The starting design is a nanobody that sets all three CDRs against a mostly helical face of the YlxR family protein from Mesomycoplasma. Every structure and outcome here is a computed prediction, with no binding measured.

Target: MNLNYNRKCIVCQQVLHVTKLLRFVYKNKQVSIDDLSQNSKISGRGAYVCKQEDQIALLFKKRLLNRSFKTKINSEIYEQLLVEVEKNGQKRTP

Starting nanobody: EVQLVESGGGLVQAGGSLRLSCAASGFTSILLSTYWYRQAPGKEREWVAAITFSDKTKYADSVKGRFTISRDNSKNTVYLQMNSLKPEDTAVYYCNVEEHRVFGPSENYWGQGTQVTVSS

A model of the two together, with the target as the first chain:
Amino acid sequence: MNLNYNRKCIVCQQVLHVTKLLRFVYKNKQVSIDDLSQNSKISGRGAYVCKQEDQIALLFKKRLLNRSFKTKINSEIYEQLLVEVEKNGQKRTP
Amino acid sequence: EVQLVESGGGLVQAGGSLRLSCAASGFTSILLSTYWYRQAPGKEREWVAAITFSDKTKYADSVKGRFTISRDNSKNTVYLQMNSLKPEDTAVYYCNVEEHRVFGPSENYWGQGTQVTVSS
């Protein structure tokens, strides 16, 4: 499957190719991370952020997913998501 | 360079109040969790309170209802408001800051401590 589309970063508002973005998915009152690999896209409402330390950190500090998903997401979920983002970053090859 | 400056300790009578401050500078991440610990003479250091990077607060049972932790992001400072102080609260109080990174390991930094003495 070809990932040939653009999305807007919720932090910097720039429209970028999805390979430069990290996707958060809201479905069934859960939030997950979609790495947008060659596999099918995870079903659900998406929010995108640049794969950059400072922008992802700002997303967590200001809890920007609350607005993107129009719901209050618990602090515990943000703490769990940060751990999951770290795991995704460690799996990336340069 | 990272700096943690604790202040606000002192001598106070039982039933009184103190507000401790932990001022942080030199961190490159905005994702900081702050923990207060205390150590009385001859005892092990014990955890007192926490405020996570996501503003979740937690307290040890011995201080619940008497101590309140808060953060002022504009001053990059965390406070511990200590009310209804007891002689058992006498200790050196330390702040510990956990610097979280998105792409890297977290690190912990310790202050030098501030003395709190509660007289009966």
């Amino acid at each position: 499957m070809n990932l040939n589309y653009n999305r807007k970063c919720i932090v910097c508002q720039q429209v970028l190719h999805v390979t430069k973005l990290l996707r958060f998915v809201y479905k069934n009152k859960q939030v997950s991370i979609d790495d947008l690999s060659q596999n099918s896209k995870i079903s659900g409402r998406g929010a995108y952020v640049c794969k950059q330390e400072d922008q992802i950190a700002l997303l967590f500090k200001k809890r920007l997913l609350n607005r993107s998903f129009k719901t209050k997401i618990n602090s515990e979920i943000y703490e769990q998501l940060l751990v999951e983002v770290e795991k995704n970053g460690q799996k990336r090859t340069p | 360079e990272v700096q943690l400056v604790e202040s606000g300790g002192g001598l106070v009578q039982a039933g009184g109040s103190l507000r401790l401050s932990c001022a942080a500078s030199g961190f490159t991440s905005i994702l900081l969790s702050t923990y207060w610990y205390r150590q009385a003479p001859g005892k092990e250091r014990e955890w007192v309170a926490a405020i996570t990077f996501s503003d979740k607060t937690k307290y040890a049972d011995s201080v619940k209802g008497r101590f309140t932790i808060s953060r002022d992001n504009s001053k990059n400072t965390v406070y511990l408001q200590m009310n209804s102080l007891k002689p058992e609260d006498t200790a050196v109080y330390y702040c510990n800051v956990e610097e979280h990174r998105v792409f890297g390991p977290s690190e912990n930094y310790w202050g030098q401590g501030t003395q709190v003495t509660v007289s009966s």

Numbering is sequential along each chain, not an antibody scheme. In CDR1, Ile30 and Leu31 rest on the target helix carrying Ala57 and Lys61. In CDR2, Phe53 lies against the target's Phe60, Glu79 and Leu82, while nearby polar residues engage its Arg63, Ser75, Glu76 and Glu79. From CDR3, His100 touches target Leu82, and Val102 and Phe103 sit by target Glu53 and Ile56. Each step modifies the parent, meaning the best design so far.

F103I is predicted to destabilize the complex severely. The CDR3 phenylalanine spreads over the target's Lys51, Gln52, Glu53, Ile56 and Gly89, whereas isoleucine keeps only the backbone hydrogen bond to Glu53. This surface probably needs the reach of a broad ring.

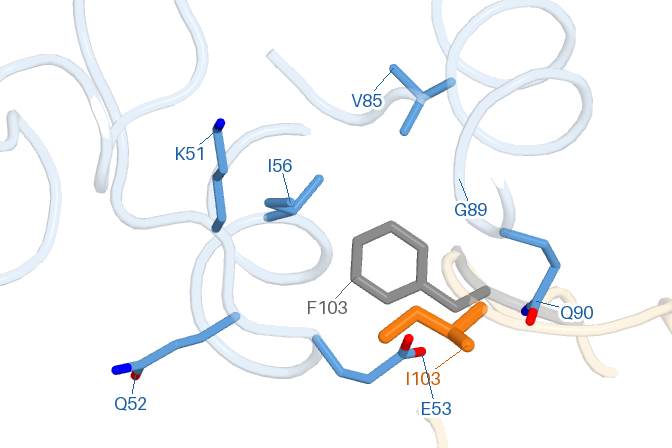
F103I near target Lys51, Gln52, Glu53 and Ile56, with the old side chain gray, the new one orange and target residues blue. Dashes in these pictures mark polar contacts in a single prediction; only those that persist from model to model count as bonds in the text.

With K56R in CDR2, predicted binding is stronger, and this becomes the parent. Both side chains lie against target Glu76, but the salt bridge moves from Glu76 to Glu79. Arginine's longer reach and forked, charged tip may suit this acidic pair better.

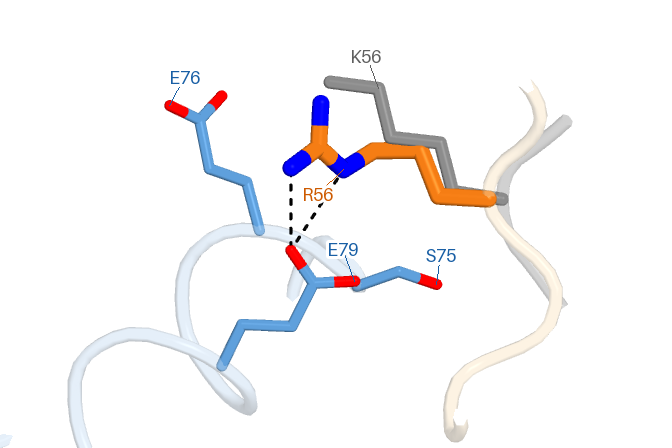
K56R beside target Ser75, Glu76 and Glu79.

S54L raises predicted affinity and is carried forward too. The CDR2 serine touches target Ser75 and hydrogen-bonds to Arg63, Ser75 and Glu79. Leucine retains the backbone bond to Arg63 and nestles among Lys61, Arg63, Ser75 and Tyr78, while the binder's Phe53 gains a backbone bond to Lys61. Lysine and arginine have long hydrocarbon stems, and covering these and the tyrosine ring apparently outweighs the lost hydrogen bonds.

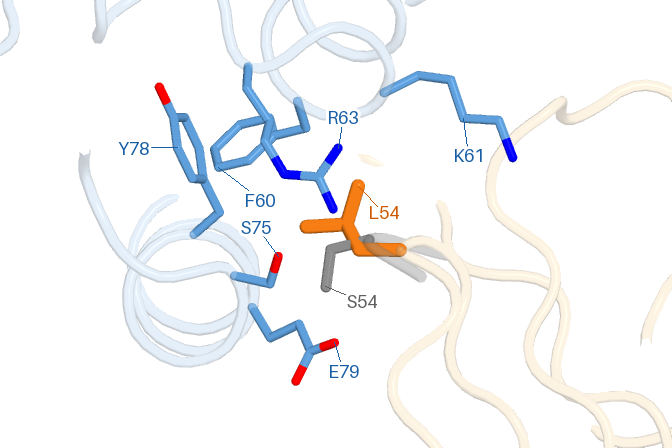
S54L among target Lys61, Arg63, Ser75, Tyr78 and Glu79.

G104E leaves predicted binding about the same, so the parent stays. Glycine and glutamate both merely graze target Glu86. Elsewhere in CDR3, His100 and Val102 gain hydrogen bonds to Glu86, but Val102 and Phe103 lose theirs to target Glu53, which looks like an even trade.

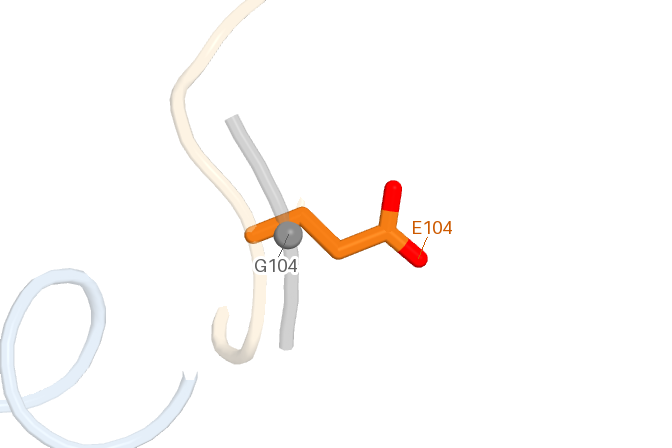
G104E, with no target residue near enough to be drawn.

L31M+F103S+P105R makes the design far less likely to bind, by the model, and no reliable binding arrangement emerges. In the parent, Leu31 contacts the target's Ala57, Lys61 and Leu82, Phe103 covers the patch around Glu53, and Pro105 only brushes Gln90. Losing the ring is a plausible cause given F103I, but this step cannot separate the three substitutions.

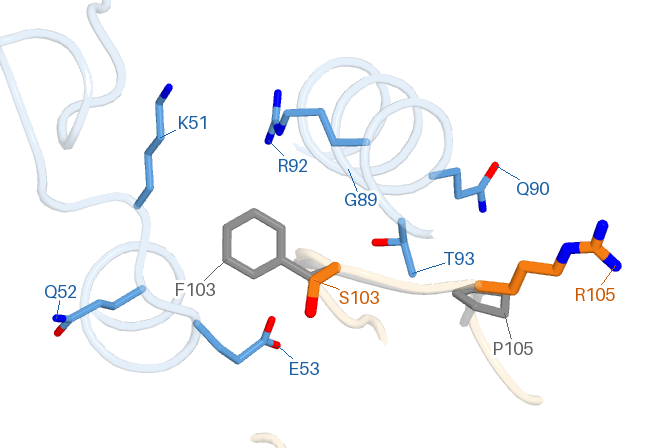
F103S and P105R near target Lys51, Gln52, Glu53, Gln90 and Arg92.

L54D is predicted to weaken binding, and the parent keeps leucine. Aspartate forms a salt bridge with target Arg63 but gives up Lys61, Ser75 and Tyr78. The binder's Thr52 also loses target Glu79, and its Arg56 ends up near the like-charged Arg63. The new charge pair seems poor compensation for the lost nonpolar contact.

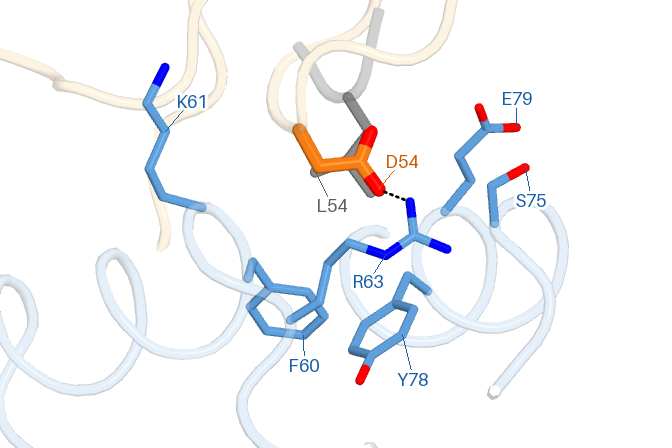
L54D among target Lys61, Arg63, Ser75 and Tyr78.

Predicted affinity falls sharply with L31F. The ring in CDR1 keeps target Ala57 and Leu82 and reaches Phe60, but loses Lys61. The binder's Phe53 and Leu54 also let go of Lys61, and Ile30 leaves target Leu58, suggesting that the extra bulk pushes neighboring residues out of place.

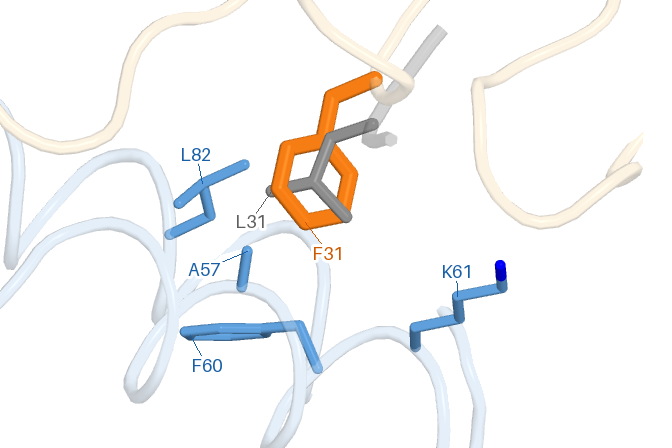
L31F beside target Ala57, Phe60, Lys61 and Leu82.

For L31M alone, predicted binding is weaker. Methionine still touches target Ala57 and Leu82 but misses Lys61. It is similarly hydrophobic, so leucine's advantage probably lies in its forked shape.

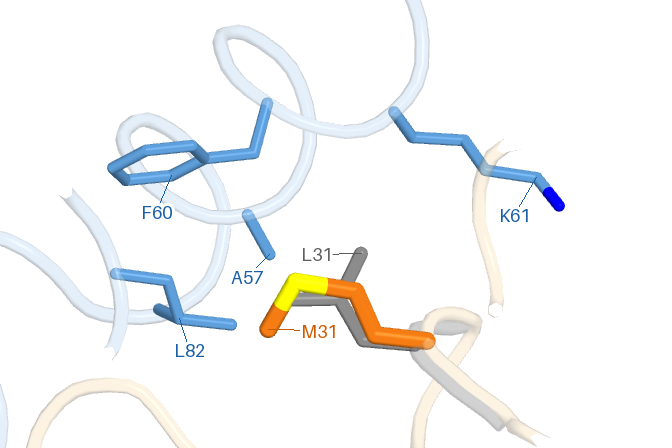
L31M beside target Ala57, Phe60, Lys61 and Leu82.

V102N is predicted to destabilize the complex greatly, leaving no dependable placement for the nanobody. In the parent, this CDR3 valine sits against the target's Glu53, Ile56 and Ala57, with a backbone hydrogen bond to Glu53. Asparagine is similar in size, but burying its polar amide on that largely nonpolar spot is likely costly.

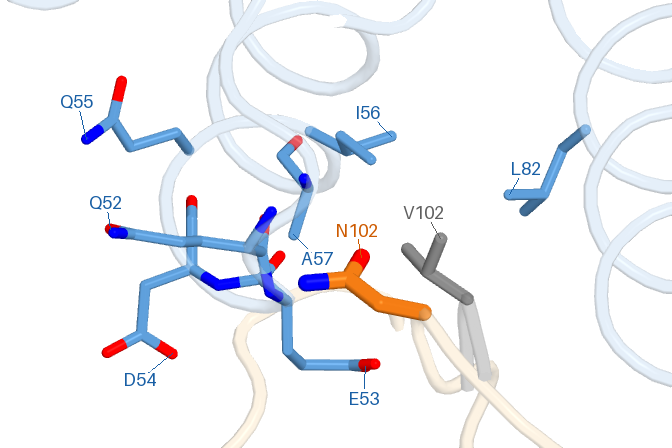
V102N laid onto the parent's pose, near target Glu53, Ile56 and Ala57.

R56H lowers predicted affinity. Arginine's contact with target Glu76 and salt bridge to Glu79 give way to glancing touches on these residues and Ser75. Histidine is shorter and mostly uncharged, which presumably makes it a poorer partner for the glutamates.

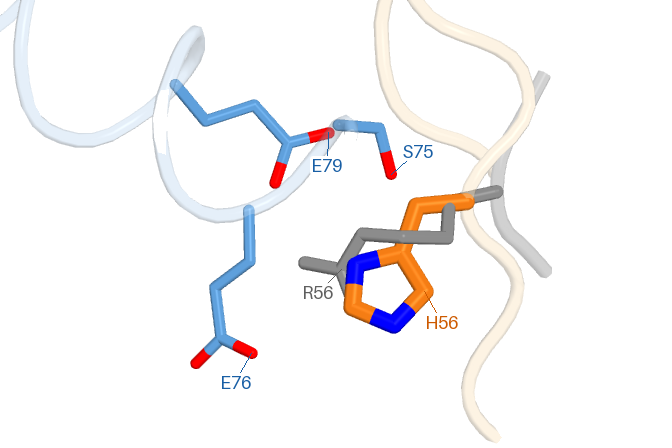
R56H beside target Ser75, Glu76 and Glu79.

With L31Q, the design is much less likely to bind, by the model, which cannot place it with confidence. Glutamine brings an amide to where leucine meets target Ala57, Leu82 and the stem of Lys61, a site that probably offers little in return for stripping away its water.

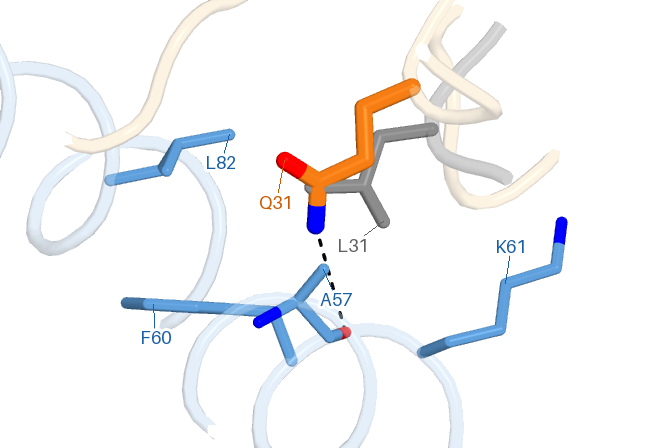
L31Q beside target Ala57, Phe60, Lys61 and Leu82.

R56N is predicted to weaken binding. Asparagine hydrogen-bonds to target Glu79 but loses the contact with Glu76, and the binder's Phe103 drops its backbone bond to target Glu53. A neutral hydrogen bond appears unable to stand in for arginine's salt bridge.

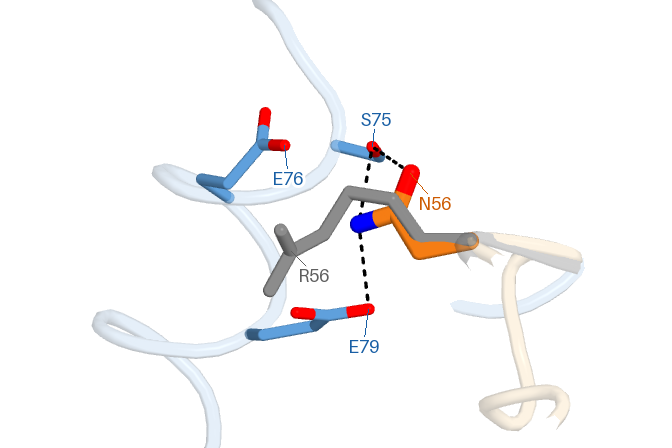
R56N beside target Ser75, Glu76 and Glu79.

Predicted binding is also weaker with L31I. Like methionine, isoleucine holds target Ala57 and Leu82 but not Lys61, and small contact gains in CDR2 do not make up for it. Since it is an isomer of leucine, the position of the branch seems to matter.

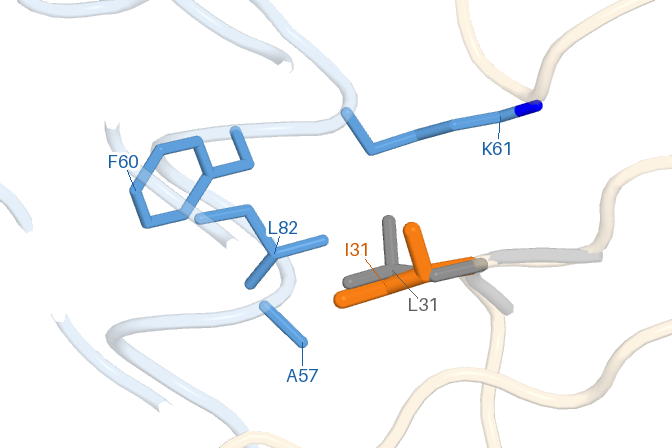
L31I beside target Ala57, Phe60, Lys61 and Leu82.

L54Y brings a large fall in predicted affinity. Tyrosine touches all the target residues that leucine does, adds Phe60 and Glu79, and hydrogen-bonds to the Phe60 backbone, though the backbone bond to Arg63 is gone. The contacts do not explain so large a loss, but the ring may crowd the site.

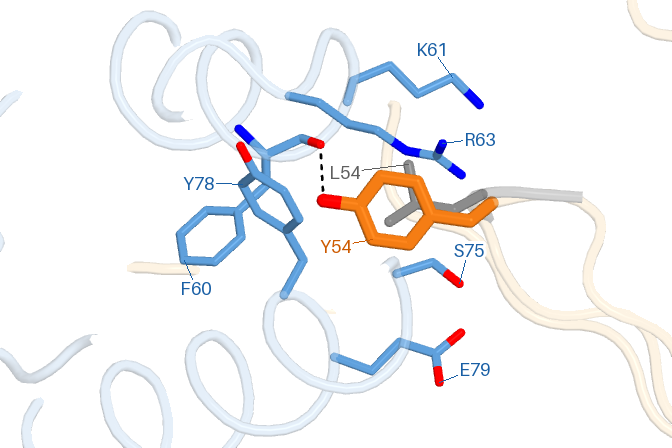
L54Y among target Phe60, Lys61, Arg63, Ser75, Tyr78 and Glu79.

L31S leaves the design far less likely to bind, by the model, again without a trustworthy pose. Serine is small and polar, so it probably cannot fill the space between target Ala57, Lys61 and Leu82.

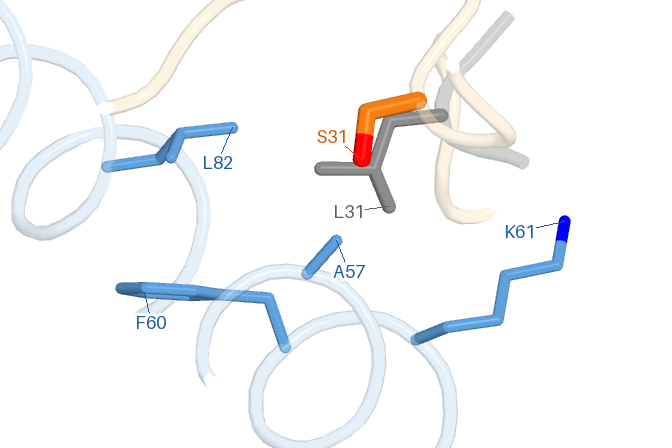
L31S beside target Ala57, Phe60, Lys61 and Leu82.

R56K restores the original lysine, now alongside Leu54, and predicted binding is weaker. Lysine only skims target Ser75, losing arginine's hold on Glu76 and Glu79. Positive charge alone seems insufficient here.

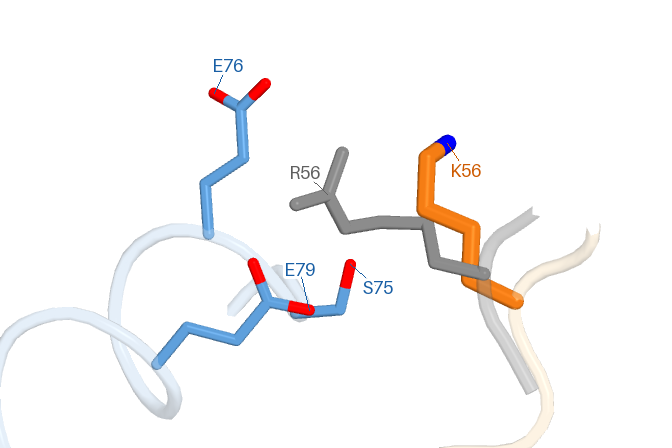
R56K beside target Ser75, Glu76 and Glu79.

S33D+H100R+G104E is predicted to stabilize the complex and becomes the parent. Position 33 in CDR1 has no consistent target contact before or after. In CDR3, Arg100 keeps histidine's contact with target Leu82 and adds a salt bridge to Glu86, while Glu104 and the unchanged Arg101 gain backbone hydrogen bonds to target Gln90. The salt bridge is an appealing explanation, and G104E alone changes little, but neither H100R nor S33D is tested separately, so the credit belongs to the set.

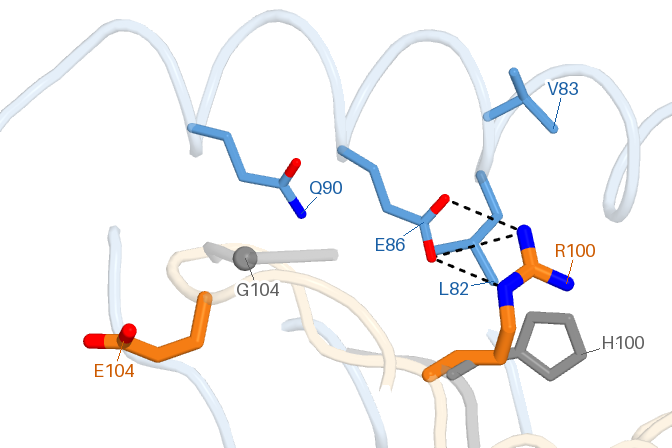
H100R and G104E near target Leu82, Val83, Glu86 and Gln90.

The best design overall is therefore S33D+S54L+K56R+H100R+G104E, with a confidently modelled interface and much stronger predicted binding than the start.

Final nanobody: EVQLVESGGGLVQAGGSLRLSCAASGFTSILLDTYWYRQAPGKEREWVAAITFLDRTKYADSVKGRFTISRDNSKNTVYLQMNSLKPEDTAVYYCNVEERRVFEPSENYWGQGTQVTVSS

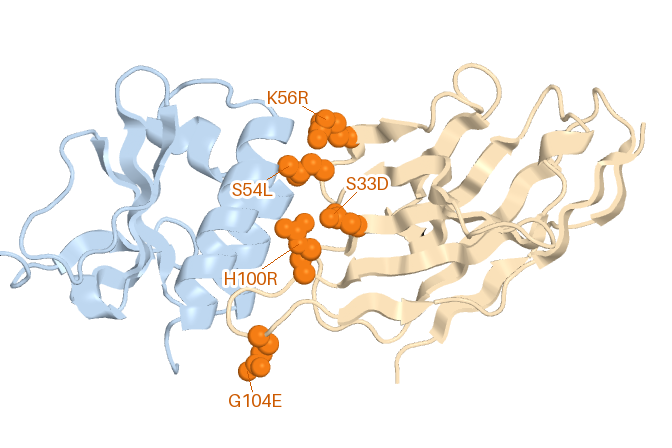
The whole final complex, with the target pale blue, the binder pale orange and side chains that differ from the start as orange spheres.

For this target, the predictions favor closely fitted hydrophobic side chains flanked by arginines. Binder position 31 does best with leucine, spanning target Ala57, Lys61 and Leu82, and position 54 with leucine between target Lys61, Arg63, Ser75 and Tyr78. In CDR3, they favor keeping Val102 against target Ile56 and the Phe103 ring over Lys51 to Glu53, with both backbones bonded to Glu53. The binder's Ile30, Thr52 and Phe53 also contribute contacts, though no alternatives are tested.

At the acidic edges, arginine is preferred at binder position 56, facing target Glu76 and Glu79. Arg100 facing target Glu86 is supported only together with Asp33 and Glu104.

The predictions argue against polar residues at binder positions 31, 54 and 102, aromatic rings at 31 and 54, and smaller side chains at 56 and 103. Even a conservative swap at 31 costs predicted affinity, and an added contact or salt bridge is no guarantee of a gain.